# A minibinder against a Sesamum pentatricopeptide repeat protein

The target was a pentatricopeptide repeat-containing protein from Sesamum, possibly a single domain of it.

Target sequence: MINQGLRPDVVTYNNLISGLCKMQRIQEAYNLFEKLESEGVRPDTITYNILIGYYCKAGLFEQAYALLDRGVASGLTPNTVTWHILVTNLLKRVTRRVEYRSDLN

Starting minibinder: MSKEPKKWRKMKRLIRLLIRIVVSPDDDDDTEFDFEELEKALKELDDDDEDVRPAKRLINKILKPLRRRRRKRKR

The two are predicted to dock like this:
């Protein structure tokens, strides 16, 4: 009966990807994301939002933008959470850059 | 064949502008031009769109202290 309960679904992959991201193992999380489609699991909006959020936290904004485009190209619709993640993380970095320049003597 | 909605193109332009500001080299000190382009891109977003309105409120809330600091430095 071992194979009857061994089909990971997108929720299982999302949890694994999130756990790897929390451990700052984002390359491994991305590799798992790439693998899930080859195993017949479709990524969903939650999958993309997890990766986008942790790419943003790592300062990898160009990669986060590429993930947004990839999700749209695959037929997913970005939602308010997707926007919130991108806007808040980018604006925090813009604010930090302006404060840094202003505080330099 | 569906086309990308106009609001998505405008929001993507905003995101690309923010990314450009964040990743610009430190020796590029024309930040006032970049902020002017950011304010222009914000005005192009439709206030009536339910996806756009919350994002625009958030952006304005976060930018409010920066706008105040920029006024003080100019004056």
């Amino acid at each position: 009966m071992i194979n009857q309960g061994l089909r990971p679904d997108v929720v299982t992959y999302n949890n694994l990807i999130s756990g790897l991201c929390k451990m700052q193992r984002i390359q491994e999380a991305y590799n798992l994301f790439e693998k899930l489609e080859s195993e017949g699991v479709r990524p969903d909006t939650i999958t993309y939002n997890i990766l986008i959020g942790y790419y943003c936290k790592a300062g990898l904004f160009e990669q986060a933008y590429a993930l947004l485009d990839r999700g749209v190209a695959s037929g997913l619709t970005p939602n308010t959470v997707t926007w919130h993640i991108l806007v808040t993380n980018l604006l925090k970095r813009v604010t930090r850059r302006v404060e840094y320049r202003s505080d330099l003597n | 064949m569906s086309k990308e909605p106009k609001k998505w193109r405008k929001m993507k332009r905003l995101i690309r502008l923010l990314i450009r500001i964040v990743v610009s080299p430190d020796d590029d000190d024309d930040t006032e031009f970049d902020f002017e382009e950011l304010e222009k891109a914000l005005k192009e977003l439709d206030d009536d769109d339910e996806d756009v309105r919350p994002a625009k409120r958030l952006i304005n809330k976060i930018l409010k202290p920066l706008r105040r600091r920029r006024r003080k430095r100019k004056r």

All structures and outcomes described here were computed from models of the interface, not measured.

## Helix 3 and the middle of helix 1

The first mutant, K61V, ranked about level with the starting design, which remained the current lead. Neither lysine nor valine at this position in binder helix 3 made lasting contact with the target.

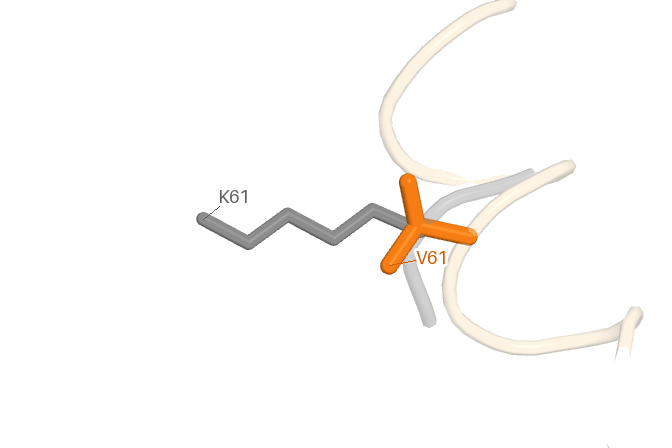
K61V, with no target residue near enough to draw; close-ups show the old side chain in gray, the new one in orange and target residues in blue. Dashes in these pictures mark polar contacts in a single prediction; the description keeps to bonds found in a majority of the models.

R16F+L18V+V22A ranked far worse and was dropped. In binder helix 1, Arg16 had rested against target Tyr65, Leu18 against target Leu90, and Val22 against target Phe61, Arg93 and Val94. The mutant could not be placed reliably. Shortening two hydrophobic side chains may have left gaps, although no swap was tested alone.

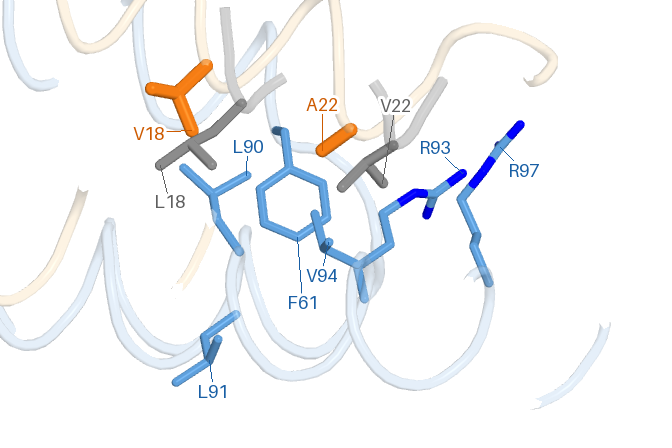
V22A and L18V near target Phe61, Leu90, Arg93 and Val94.

M11L+I15V+V22I was predicted to weaken binding and was also discarded. Binder Met11 and Ile15 had shared target Trp83, with Ile15 also reaching target Tyr65, Leu86 and Leu90. All three swaps preserved hydrophobic character, yet the binding geometry became uncertain, and the contacts did not reveal why.

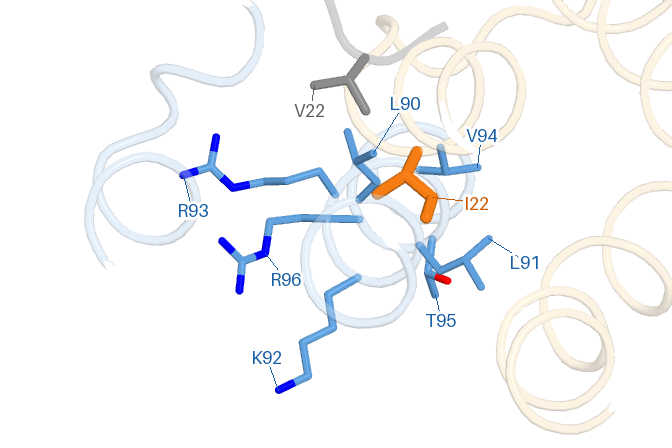
V22I, overlaid on the earlier design's pose, near target Leu90, Arg93 and Val94.

## Around target Tyr65 and Trp83

K12Q improved the modelled interface and became the current lead. Binder Lys12 had lain against target Tyr65 and formed a salt bridge with target Asp69. Gln12 stayed against the ring and hydrogen-bonded to both residues, suggesting that an amide, which can both donate and accept, suited this site better than a positive charge. Elsewhere, binder Val23 gained contact with target Phe61, and binder Ile62 replaced Ile15 against target Leu90.

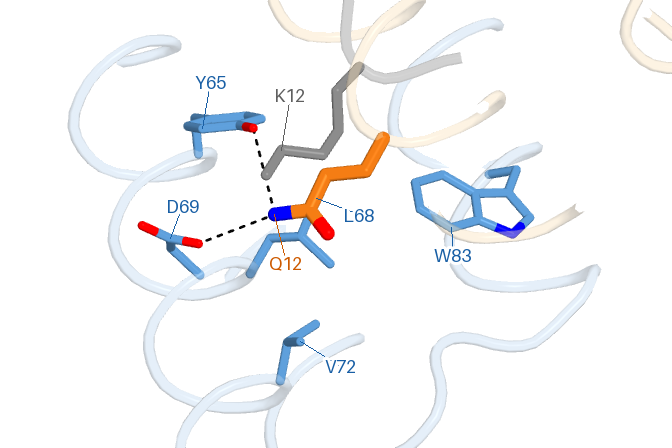
K12Q beside target Tyr65, Leu68, Asp69 and Trp83.

I15F+D51E+L58A ranked worse than the current lead and was not kept. Binder Phe15 added target Val87 and Leu90 to the contacts of Ile15, but binder Gln12 lost its hydrogen bond and packing with target Tyr65. In helix 3, Glu51 lost the hydrogen bond from Asp51 to target Thr80, while Ala58 still touched target Val87. The extra hydrophobic contact may not have repaid the lost polar interactions.

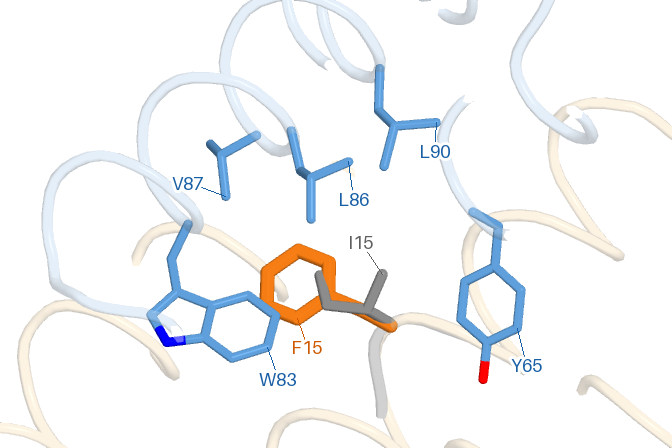
I15F among target Tyr65, Trp83, Leu86, Val87 and Leu90.

The single swap I19E was predicted to destabilize the complex severely and was rejected. Binder Ile19 had nestled among target Phe61, Tyr65 and Leu90, whereas the glutamate mutant had no dependable placement. The likely reason was the cost of stripping water from a carboxylate in hydrophobic surroundings.

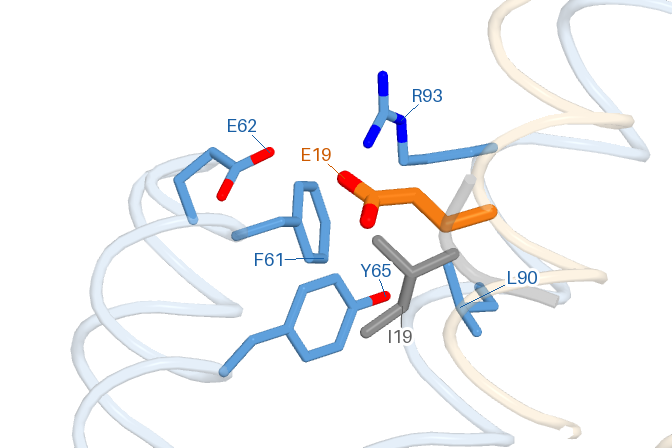
I19E near target Phe61, Tyr65 and Leu90.

With Q12N+R16Y+I19M, the modelled interface deteriorated and the current lead stood. All three original binder residues had touched target Tyr65, and the mutant's position was poorly defined. Asparagine may have been too short for the hydrogen bonds of Gln12, but the other swaps could equally have disturbed the fit.

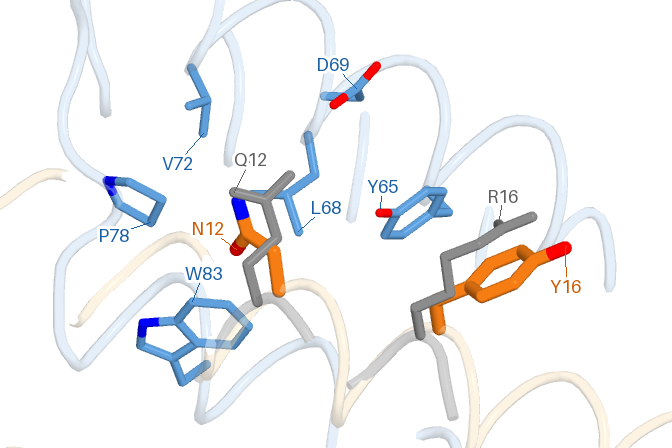
Q12N and R16Y near target Tyr65, Asp69 and Trp83.

## Helices 1 and 3 along the target surface

K61V, now made in the Gln12 design, left the ranking essentially unchanged and was not adopted. Here binder Lys61 touched target Leu91, and valine made the same contact with no evident advantage.

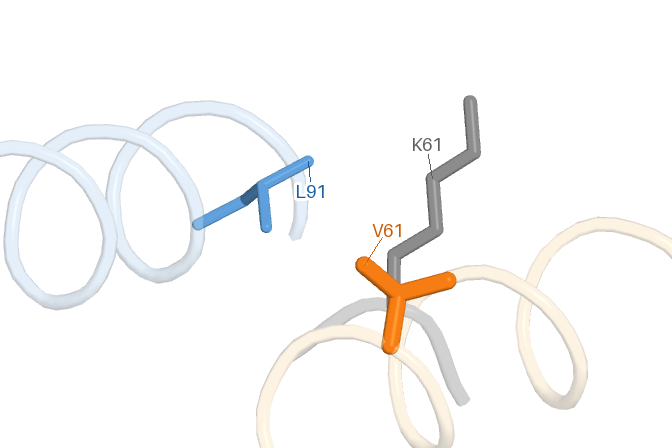
K61V beside target Leu91.

W8N+V22I+P65D was predicted to strengthen binding and became the current lead. Binder Trp8 had touched target Thr77 and Trp83; the smaller Asn8 met target Pro78 and Trp83. Binder Ile22 kept the side-chain contacts of valine with target Leu90, Arg93 and Val94, without its backbone hydrogen bond to target Arg97. In helix 3, Asp65 touched target Val94 where proline had touched Val98.

Binder Gln12 also reached target Leu68, while binder Asp26 lost its salt bridge to target Arg97. Removing a proline may have regularized helix 3, but the gain could not be assigned to one swap.

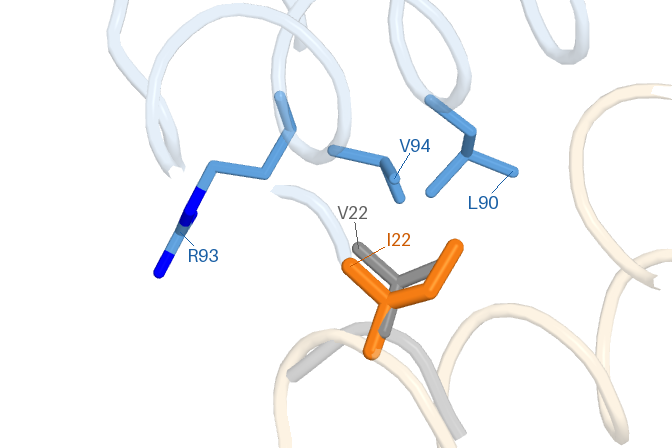
V22I against target Leu90, Arg93 and Val94.

K7R+I15V+L58V ranked better and took over as the current lead. The binder shifted on the target. Its Arg7 grazed target Trp83, which lysine had not steadily reached, and Val15 added target Leu90 to the contacts with Tyr65, Trp83 and Leu86. Binder Val58 met target Leu91, whereas leucine had met Val87.

Binder Asn8 now hydrogen-bonded to target Trp83 and the Pro78 backbone, and binder Arg16 to target Tyr65, though some packing was lost elsewhere. The smaller side chains may have allowed a new seating. Both I15V and V22I had appeared earlier in a mutant that ranked worse, so their effects probably depended on the accompanying residues.

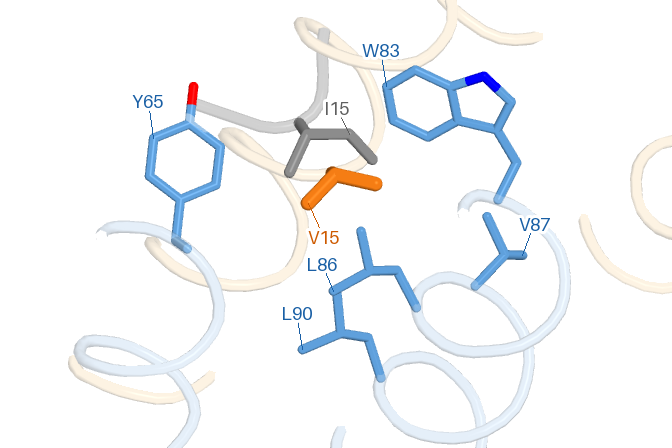
I15V among target Tyr65, Trp83, Leu86 and Leu90.

## Polar and hydrophobic positions near target Trp83

Q12M+V15N+D51S ranked far below the current lead and was abandoned, with no well-defined complex. Methionine could not reproduce the hydrogen bonds from binder Gln12 to target Tyr65 and Asp69, and Asn15 brought an amide to the hydrophobic site of binder Val15. Binder Asp51 had hydrogen-bonded to target His84, which serine might not reach. Any of these could have contributed.

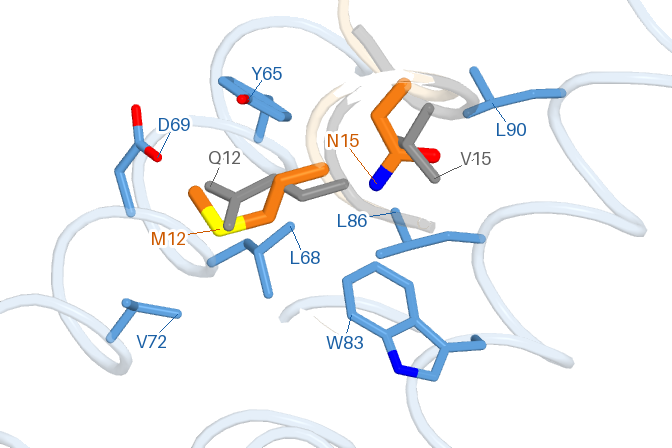
Q12M and V15N, overlaid on the earlier design's pose, near target Tyr65, Asp69, Trp83 and Leu86.

A large loss of predicted binding followed N8D+L14N+L18R, which was set aside. Binder Asn8 had hydrogen-bonded to target Pro78 and Trp83, Leu14 had brushed target Val87, and Leu18 had covered target Leu90. The mutant found no convincing orientation. Aspartate lacks the donor group of asparagine, and the other swaps made a hydrophobic face polar, so several causes were plausible.

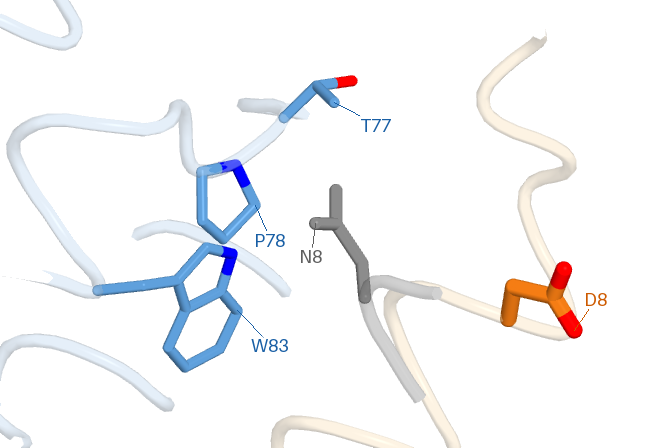
N8D, overlaid on the earlier design's pose, near target Thr77, Pro78 and Trp83.

## The loop after helix 1 and the target Leu91 patch

R16F+V23Q+P25L was predicted to destabilize the complex and was not retained. Binder Phe16 still lay against target Tyr65 but could not hydrogen-bond to it as arginine had. Binder Gln23 exchanged the packing of valine on target Glu62 for a hydrogen bond. In the loop, Leu25 touched target Arg97 and Arg101 but lacked the backbone hydrogen bonds that Pro25 had made to them. Binder Ile21, Ile22 and Ser24 also lost backbone bonds to target Arg97. Disruption of this network probably outweighed the packing gained elsewhere.

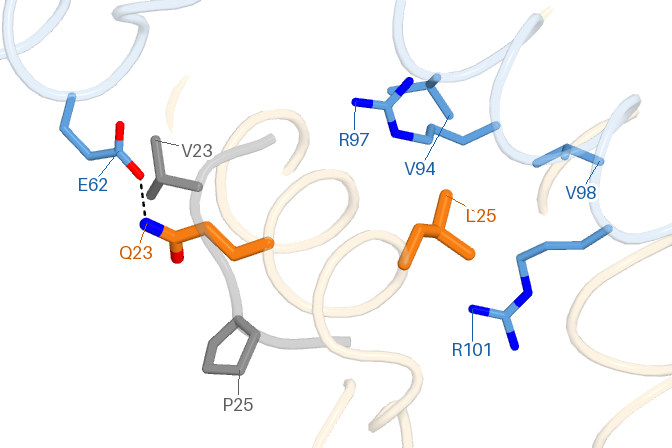
P25L and V23Q near target Glu62, Arg97 and Arg101, with the old binder overlaid on the new pose.

P54L was predicted to stabilize the complex and became the current lead. Pro54 in binder helix 3 had made no lasting target contact, whereas Leu54 reached target Leu91; binder Asn8 also regained packing against target Pro78. Leucine probably helped by covering hydrophobic surface, and perhaps by restoring a helical backbone hydrogen bond that proline cannot donate.

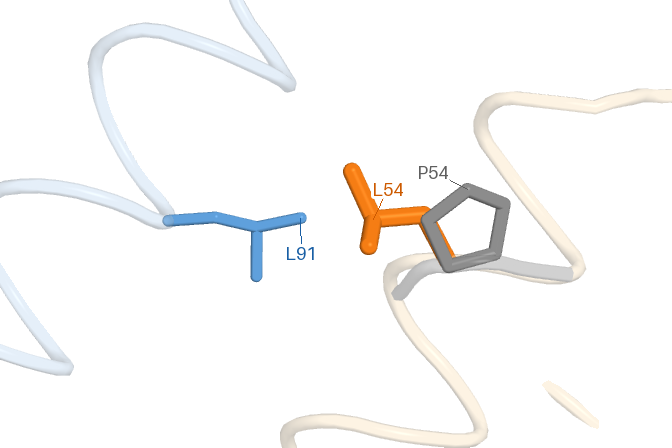
P54L beside target Leu91.

## Around target Val94, Arg97 and Arg101, and along helix 3

The modelled interface deteriorated sharply with T31K+K61V+R68Q, leaving the current lead in place. Thr31 in binder helix 2 had hydrogen-bonded to target Arg101, while binder Lys61 and Arg68 had no persistent target partners. The mutant's placement was unreliable. Lys31 might have been repelled by the arginine, but this combination could not establish that.

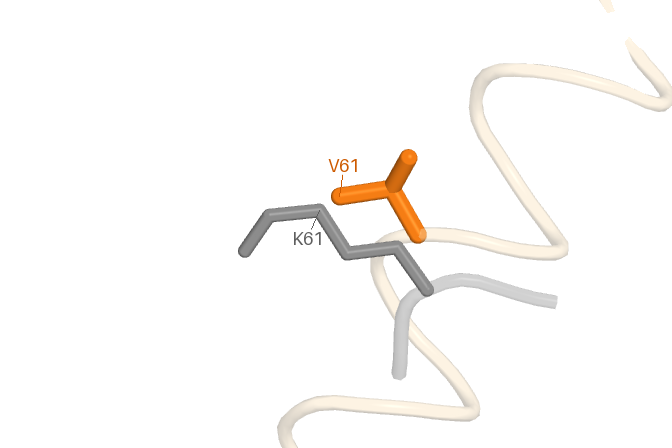
K61V, overlaid on the earlier design's pose, with no target residue near enough to draw.

R16L+L18Y+I22W ranked much worse and was discarded. Binder Arg16 had touched target Tyr65, Leu18 had met target Leu90, and Ile22 had fitted among target Phe61, Leu90, Arg93 and Val94. No clear binding mode emerged, possibly because two large rings crowded a surface that had accommodated aliphatic side chains.

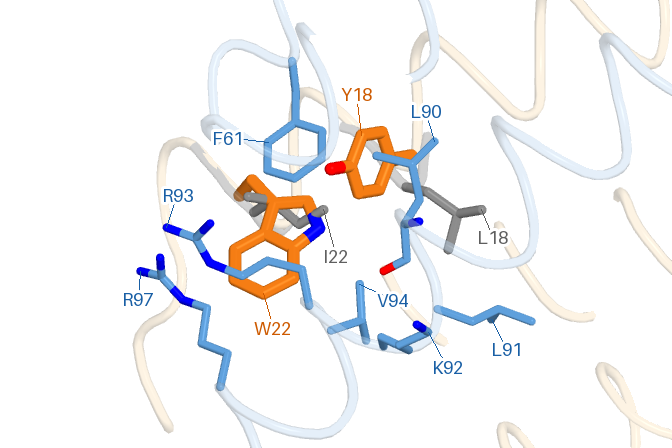
I22W and L18Y, overlaid on the earlier design's pose, near target Phe61, Leu90, Arg93 and Val94.

I21D was predicted to weaken binding greatly and was rejected. Binder Ile21 had leaned on target Val94, and with aspartate the binder's position became uncertain. A short, charged side chain would cover valine poorly and might also unsettle helix 1.

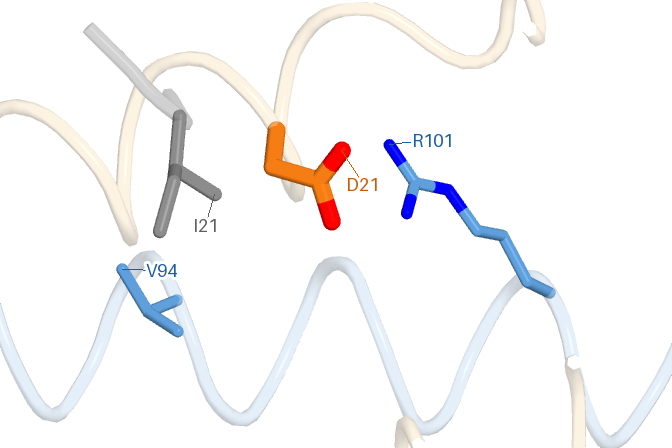
I21D, overlaid on the earlier design's pose, near target Val94 and Arg101.

K61V, made alone in the Leu54 design, ranked far worse and was not kept. The complex could not be modelled with confidence, although binder Lys61 had no stable target contact to lose. The contacts therefore did not explain why a previously neutral swap mattered here. It could, however, have accounted by itself for the outcome of T31K+K61V+R68Q.

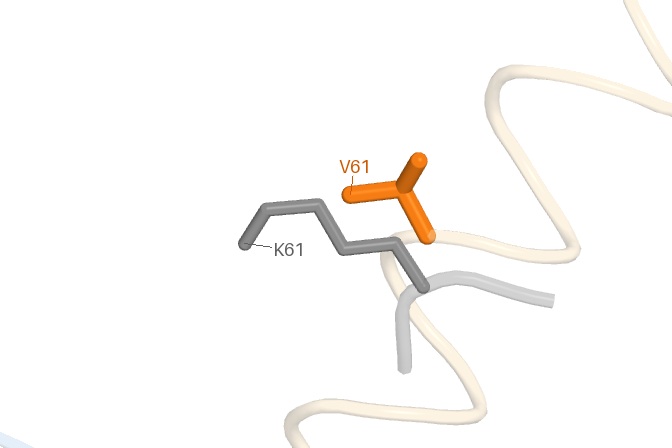
K61V in the Leu54 design, overlaid on that design's pose, with no target residue close enough to show.

D26I caused a marked deterioration of the modelled interface and was dropped. Asp26, in the binder loop, had made a backbone hydrogen bond to target Arg101, and the mutant lacked a trustworthy placement. Isoleucine may have altered the loop's shape or removed a useful negative charge near the target arginines.

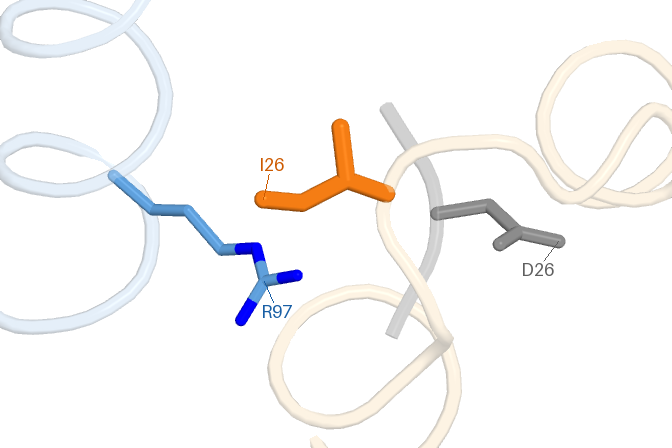
D26I, overlaid on the earlier design's pose, near target Arg97.

## What the target asks of a binder

The best design carried K7R+W8N+K12Q+I15V+V22I+P54L+L58V+P65D. It ranked far better than the start, and its interface was predicted with confidence.

Final sequence: MSKEPKRNRKMQRLVRLLIRIIVSPDDDDDTEFDFEELEKALKELDDDDEDVRLAKRVINKILKDLRRRRRKRKR

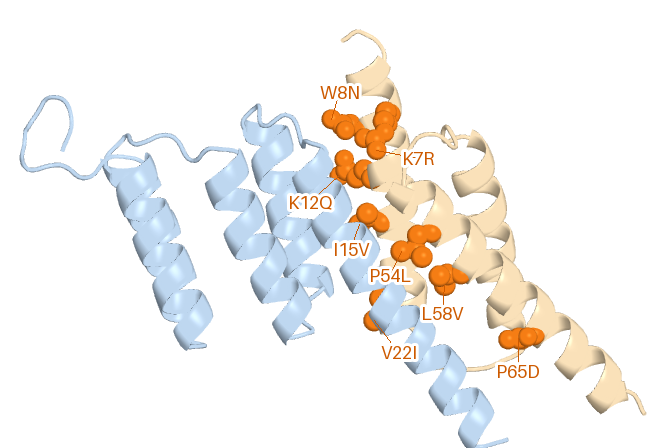
The final complex, with the target in pale blue, the binder in pale orange and side chains differing from the start as orange spheres.

The predictions favored a mostly aliphatic face on binder helix 1. Met11, Val15, Leu18, Ile19, Ile21 and Ile22 covered the target surface formed by Phe61, Tyr65, Trp83, Leu86, Leu90 and Val94. Binder Leu54, Ala55 and Val58 covered target Leu91, while binder Phe35 and Ile62 met target Val98. Of these residues, Leu54, Ile19 and Ile21 had support from single swaps.

At the edges, the predictions favored well-placed hydrogen-bonding groups. Binder Gln12, at target Tyr65 and Asp69, was the clearest case. Binder Asn8 bonded to target Pro78 and Trp83, and binder Asp51 to target His84, though neither was changed alone. The backbone of the binder from Ile22 through Asp26 engaged target Arg97 and Arg101.

The predictions disfavored acidic residues at binder positions 19 and 21, isoleucine at 26 and, in the best design, valine at 61. Combinations that put aromatic rings or polar groups into the hydrophobic face of helix 1 also fared poorly, although individual causes remained unresolved. Even a swap without target contacts could be neutral in one design and be predicted to weaken binding in another.